The starting design is a 115-residue nanobody that sits across a helix and the neighbouring strands of its target, a winged helix-turn-helix transcriptional regulator from the Asgard group. Nothing here was measured: all structures and effects on binding are computed predictions.

Target: MIDPLNRKIVNILLEDSRTPYVTIAEKINRSESTVRQRISKLLEKGIIEKYTIQIDPAALGYNSVAYIGLNVESPKLLKVLRDLKKVEGIVTISTTTGDYMILCEIWAEDGVHLTKISEKIEEIDGVLEIRPSMILDKYYL

Starting design: QLQLVESGGGLVQAGGSMRLSCAASRNIVGFSVGWHRQAPGKQRELVAKIFSEKPLYADSVKGRFTISRDNTKNTVYLQMNSLKVEDTAVYYCAALDFAAFEDYWGQGTQVTVSS

The predicted pose of the binder on its target:
Amino acid sequence: MIDPLNRKIVNILLEDSRTPYVTIAEKINRSESTVRQRISKLLEKGIIEKYTIQIDPAALGYNSVAYIGLNVESPKLLKVLRDLKKVEGIVTISTTTGDYMILCEIWAEDGVHLTKISEKIEEIDGVLEIRPSMILDKYYL
Amino acid sequence: QLQLVESGGGLVQAGGSMRLSCAASRNIVGFSVGWHRQAPGKQRELVAKIFSEKPLYADSVKGRFTISRDNTKNTVYLQMNSLKVEDTAVYYCAALDFAAFEDYWGQGTQVTVSS
């Protein structure tokens, strides 16, 4: 649980992580030194895990983007997670509740590449079923 | 589009045998194909599947059920032997087309095992 001032800082960065520290300081009515020190602590504690970018996968040549939901044999969950980390093209792996135990986001060059990635996942020891979903559009709020 | 139509379900006495068929509307070579079942009030579960000629069975049916396919008839079979009351469920045929990146499901066929 983070304090209210750190929450304000984080909310500004969630909207635009490139917001200059002086601008953040003005918005929260504090010094730039205070903002810098608090952000440094948030990074040190792992509350801010990393800075990254959101990009259109097609700009990098990834023209087939999909989710794959997986159900696996319960005793093999950790093994399947380790094997999934070795599959090129998987960009995120989540464990979930609901109809699936695992949800993967995949960036493939084309439909042929997506097919090959999907077949590799189907063949992993412990995978019971996969459910594919092509990503047509993403809307960021 | 791929349509899957199950047949062969019905009422059977415990210890009996039954064969389910799943007719596909077109070629299913290269697909992962299988059977799932859903008992009243329970989640749907995998029963058996076959991909690259390798079958996989749920533990609850190993040794009693056999999955097979006839690619010349675009048909998938589930031979169910030594049936138990707990095998009572709606059985669904399912197929995963890796090239189209889609899965397809039949409407299901009821299997009822009486004691």

Residues are numbered sequentially along each chain, not by an antibody scheme. In the binder's CDR3, Leu96 and Phe101 rest on largely nonpolar target residues, while Phe98 lies along the helix. Ser32 of CDR1 and Lys49 and Phe51 of CDR2 gather around the target's Glu122, on the acidic face of that helix.

## F101K

The binder's Phe101, here changed to lysine, nestles against the target's Ala66, Ile68, Leu114, Pro132, Ser133 and Met134. Predicted binding trails that of the starting design. The variant has no reliable placement, probably because a charge is costly to bury in this greasy patch.

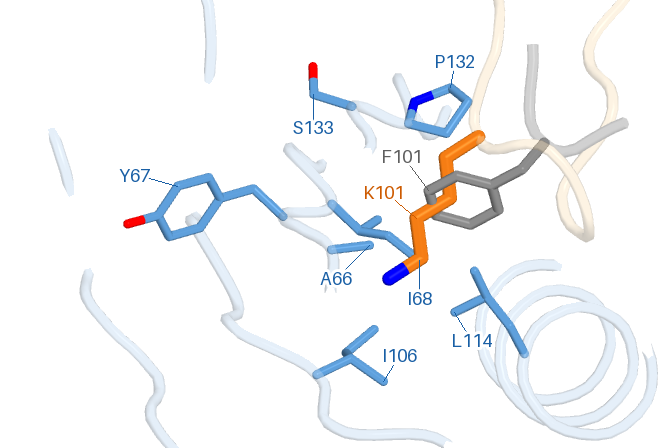
F101K overlaid on the earlier pose, with the old side chain gray, the new one orange and target residues, including Ile68 and Pro132, blue. Here and below, any dashes link polar atoms that lie close in one sampled model; a bond that most other predictions lack is treated as absent in the text.

## D103P

Proline replaces Asp103 of CDR3, which only grazes the target's Arg131 and Pro132. With D103P in place, predicted binding falls. No clear binding mode emerges, and proline's rigid backbone may distort the loop.

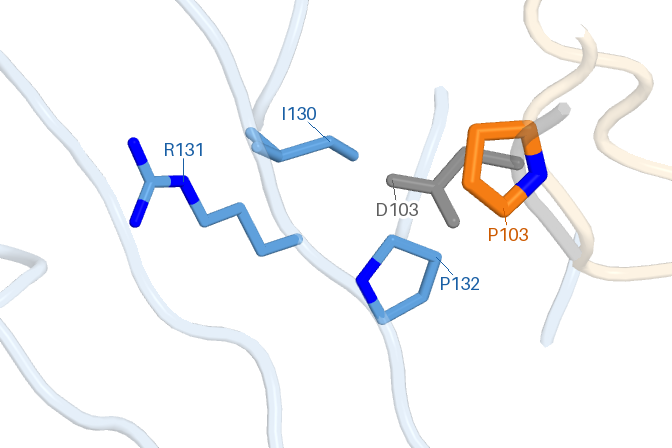
D103P beside the target's Ile130, Arg131 and Pro132.

## D103N

The same lightly engaged Asp103 becomes asparagine. This probably brings a large gain in affinity, and the variant becomes the best design so far. Asn103 hydrogen-bonds to the backbone of the target's Ile130. A likely reason is that its amide can donate a hydrogen bond, which the similarly shaped aspartate cannot.

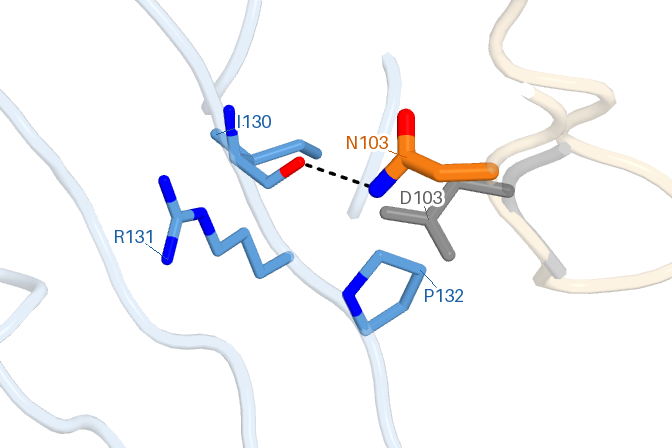
D103N beside the target's Ile130, Arg131 and Pro132.

## F98N

Asparagine replaces the binder's Phe98, which lies against the target's Ser118, Glu119 and Glu122 and hydrogen-bonds through its backbone to Thr115. The computed outcome is a large loss of binding. The variant finds no dependable position, suggesting that the ring helps seat CDR3 on the helix.

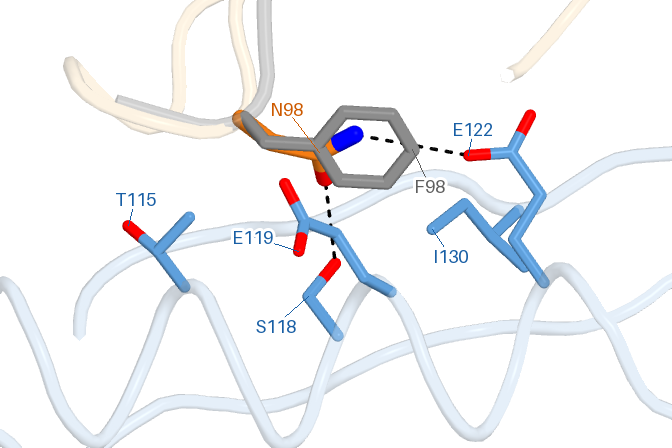
F98N near the target's Thr115, Ser118 and Glu122.

## S32I

The binder's Ser32, which touches and hydrogen-bonds to the target's Glu122, becomes isoleucine. A severe impairment is predicted. The modelled arrangement is uncertain, but isoleucine lacks the hydroxyl and may crowd the glutamate.

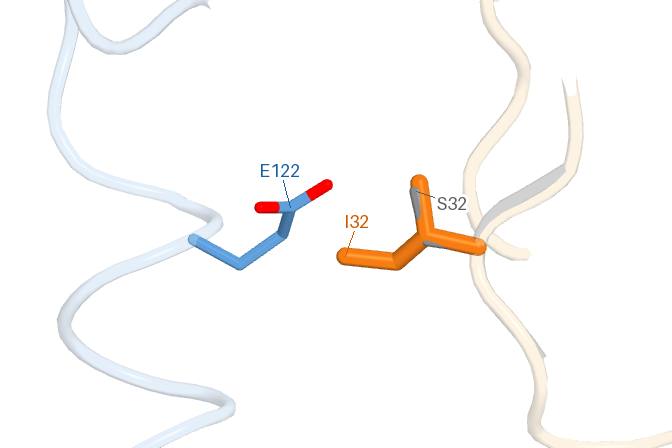
S32I overlaid on the earlier pose, beside the target's Glu122.

## F98W

Tryptophan replaces the binder's Phe98 against the target's Ser118, Glu119 and Glu122. The variant is expected to engage the target far worse than the best design so far. It cannot be placed with confidence, perhaps because the double ring is too large for the site.

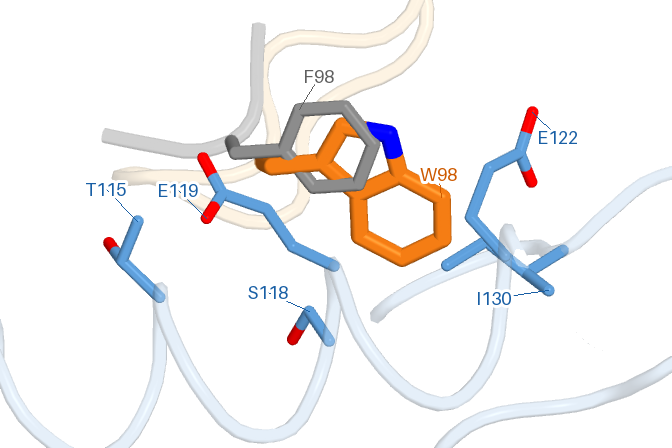
F98W overlaid on the earlier pose, near the target's Ser118, Glu119 and Glu122.

## N103F

The binder's Asn103, hydrogen-bonded to the backbone of the target's Ile130, becomes phenylalanine. Modelled binding trails that of the best design so far. The ring leans on the target's Arg131, which no longer sits near the like-charged Arg44 of the binder. Apparently neither effect makes up for the lost hydrogen bond.

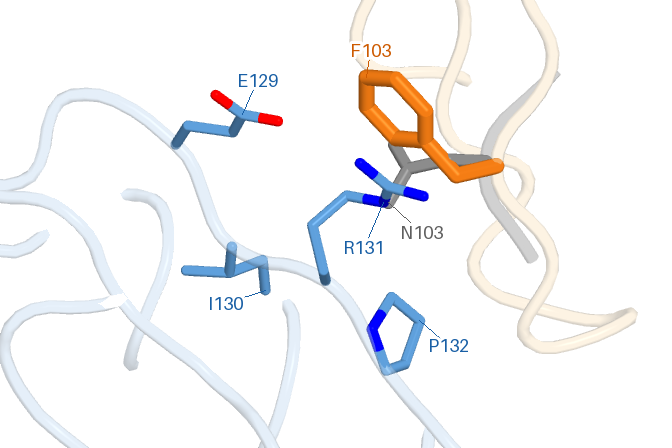
N103F beside the target's Ile130 and Arg131.

## F51K

Lysine replaces the binder's Phe51, which spreads across the target's Glu119, Glu122 and Glu123. With F51K in place, predicted binding falls sharply, and no settled pose emerges. Although lysine complements the charge, this spot seems to need a broad ring covering the glutamates' carbon chains.

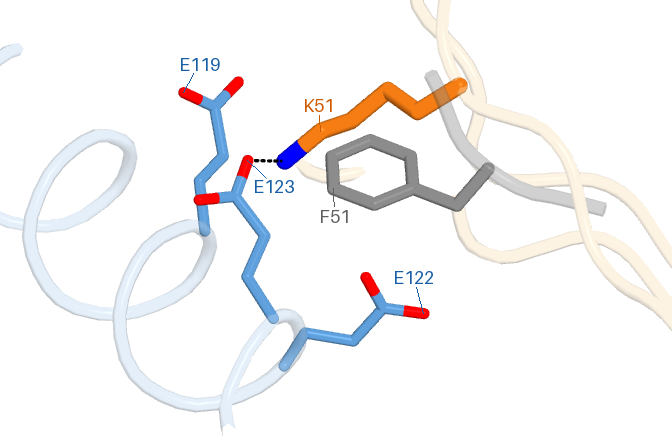
F51K facing the target's Glu119, Glu122 and Glu123.

## K49P

The binder's Lys49, here changed to proline, forms a salt bridge with the target's Glu122 and hydrogen-bonds to the backbone of Val127 and Leu128. The change probably brings a large loss in affinity. The complex is poorly defined; proline cannot supply those side-chain bonds and may also bend the binder's backbone.

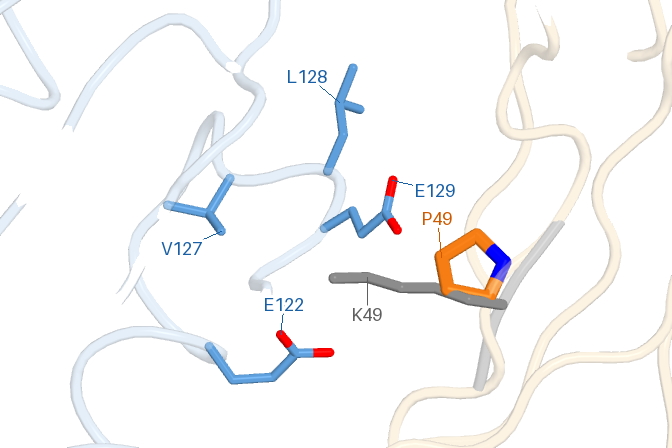
K49P overlaid on the earlier pose, near the target's Glu122, Val127 and Leu128.

## S52K

Ser52 of CDR2, which just brushes the target's Glu123, becomes lysine. The predicted outcome is a gain in binding, so S52K joins D103N in the best design so far. Lys52 lies against the target's Glu123 and forms salt bridges with it and Glu119, presumably reaching charges that serine could not use. This appears to outweigh a new close approach between the binder's Asp59 and the target's Glu73, both negative.

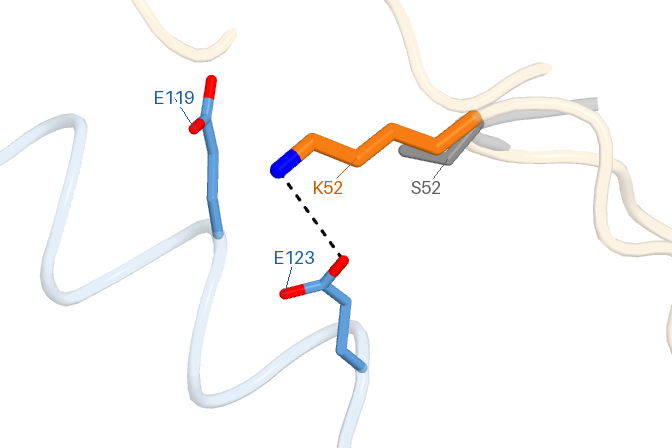
S52K beside the target's Glu119 and Glu123.

## F101W

Tryptophan replaces the binder's Phe101 in the target's nonpolar patch around Ile68 and Pro132. A major impairment is predicted. Trp101 still contacts the target's Ala66, Ile68, Leu114 and Pro132 but loses Ser133 and Met134, suggesting that the larger ring fits the patch less well.

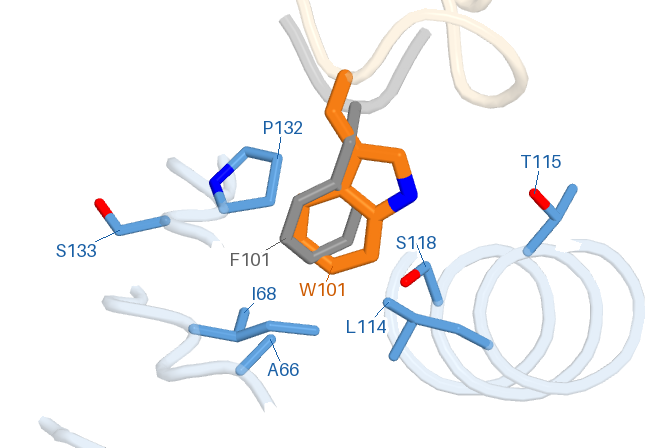
F101W among the target's Ala66, Ile68, Leu114 and Pro132.

## F98N with Lys52 present

The binder's Phe98, lying along the target helix, again becomes asparagine, now in a design carrying S52K+D103N. The variant is predicted to engage the target far worse than the best design so far.

Asn98 keeps the backbone bond to the target's Thr115, touches Glu119 and hydrogen-bonds to Ser118 and Glu122. Elsewhere, the binder's Lys49 and Asn103 lose their bonds to the target's Val127 and Ile130, respectively, and Lys52 no longer rests against Glu123. The new polar contacts seem to come at the expense of the wider fit.

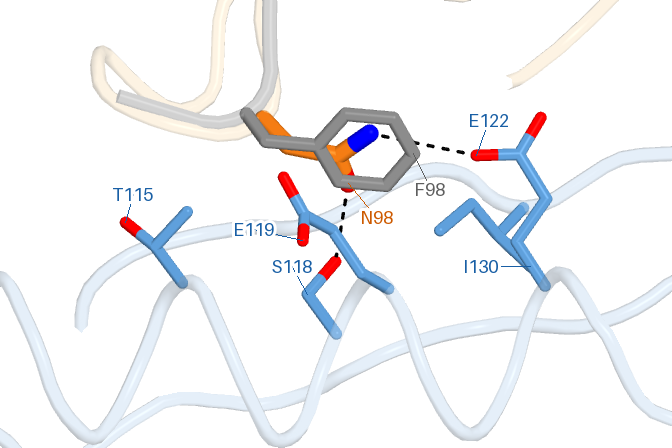
F98N beside the target's Ser118, Glu119 and Glu122.

## F98Y

Tyrosine adds a hydroxyl to the binder's Phe98 ring, which contacts the target's Ser118, Glu119 and Glu122. Computed binding lags far behind that of the best design so far. No trustworthy pose results; the hydroxyl may lack room or a bonding partner.

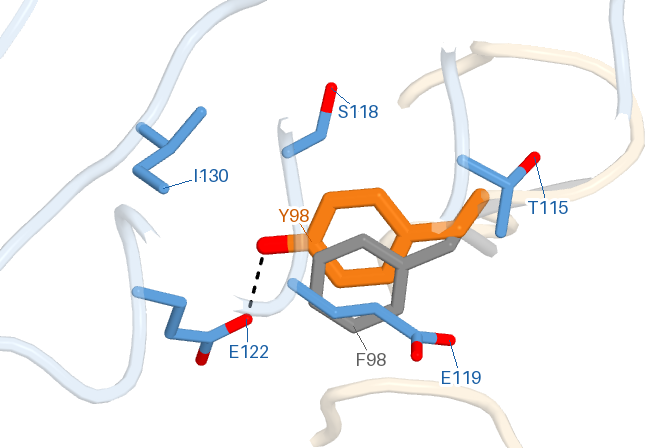
F98Y near the target's Ser118, Glu122 and Ile130.

## F98V

Valine puts a small, branched side chain where the binder's Phe98 meets the helix. With F98V in place, predicted binding drops steeply. Its placement is unresolved, but valine is plausibly too short to cover the surface that the ring does.

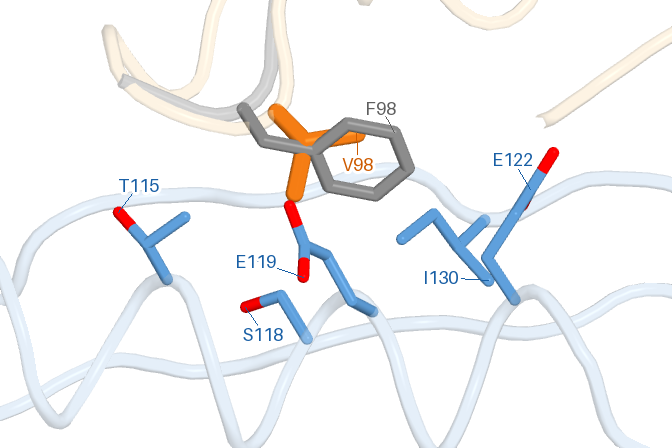
F98V near the target's Ser118, Glu119 and Glu122.

## F31D

Phe31 of CDR1, which has no consistent contact with the target, becomes aspartate. This probably brings a gain in affinity, and F31D is carried forward. Asp31 makes no lasting contact either, so the contacts do not explain the result.

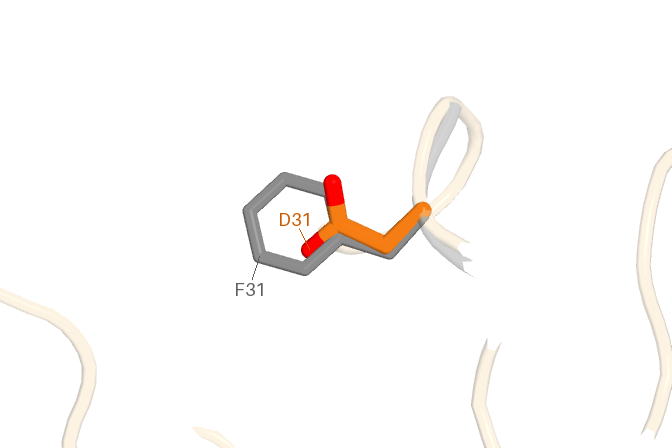
F31D, with no target residue near enough to draw.

## L96W

Tryptophan replaces the binder's Leu96, which rests on the target's Ile130 and Pro132. The modelled outcome is a large loss of binding. Trp96 touches the same residues, so the contacts alone give no explanation, though its bulk may strain the fit.

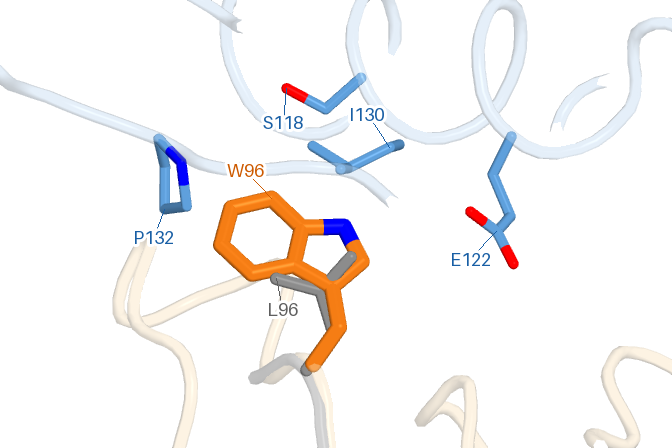
L96W beside the target's Ile130 and Pro132.

## K49S

Serine replaces the binder's Lys49, which links the target's Glu122 to the backbone of Val127 and Leu128. A severe impairment is expected. No convincing binding mode appears. Since serine suffers as proline does, loss of the long, charged side chain is the likeliest shared cause.

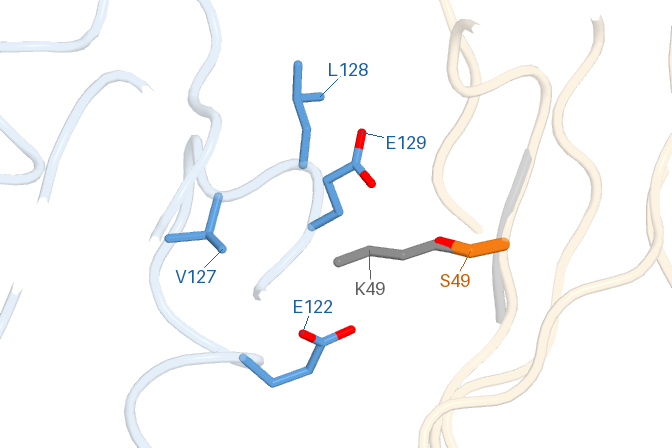
K49S overlaid on the earlier pose, near the target's Glu122, Val127 and Leu128.

## F51N

The binder's Phe51, covering the target's Glu119, Glu122 and Glu123, becomes asparagine. The variant is predicted to engage the target less well than the best design so far. Asn51 hydrogen-bonds to the target's Glu122, but the ring's contacts vanish and the binder's Ser32 sits less snugly against that glutamate. As with lysine, a polar group seems a poor trade for the ring.

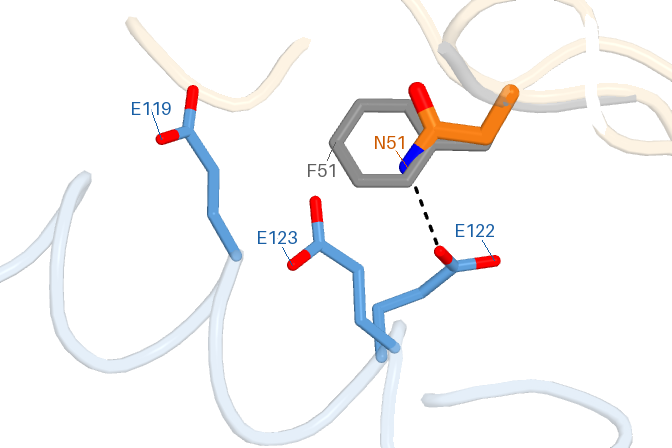
F51N facing the target's Glu119, Glu122 and Glu123.

## What this target wants

The best design overall carries F31D+S52K+D103N and is predicted to bind far better than the start.

Final design: QLQLVESGGGLVQAGGSMRLSCAASRNIVGDSVGWHRQAPGKQRELVAKIFKEKPLYADSVKGRFTISRDNTKNTVYLQMNSLKVEDTAVYYCAALDFAAFENYWGQGTQVTVSS

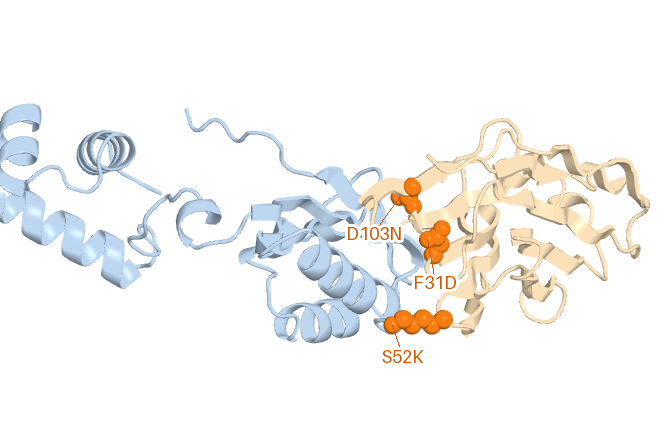
The final complex, with the target pale blue, the binder pale orange and the side chains of F31D+S52K+D103N as orange spheres.

The predictions favor a closely fitted nonpolar core in the binder's CDR3: Leu96 on the target's Ile130 and Pro132, Phe98 along the helix and Phe101 in the greasy patch. They disfavor tryptophan at all of these positions, lysine at 101, and smaller or more polar side chains at 98, even tyrosine.

Facing the target's acidic helix, they favor a small hydrogen-bonding Ser32, a ring at 51, and lysines at 49 and 52, which pair in the final model with the target's Glu122 and Glu123, respectively. Positive charge is expected to help where it adds a contact, as at 52, but not where it displaces the ring at 51.

At binder position 103, the predictions prefer a neutral amide that bonds to the target's backbone, and at 31 they prefer aspartate to phenylalanine for reasons the contacts leave open. They argue against proline at 49 or 103, and against giving up a well-fitted ring for extra hydrogen bonds.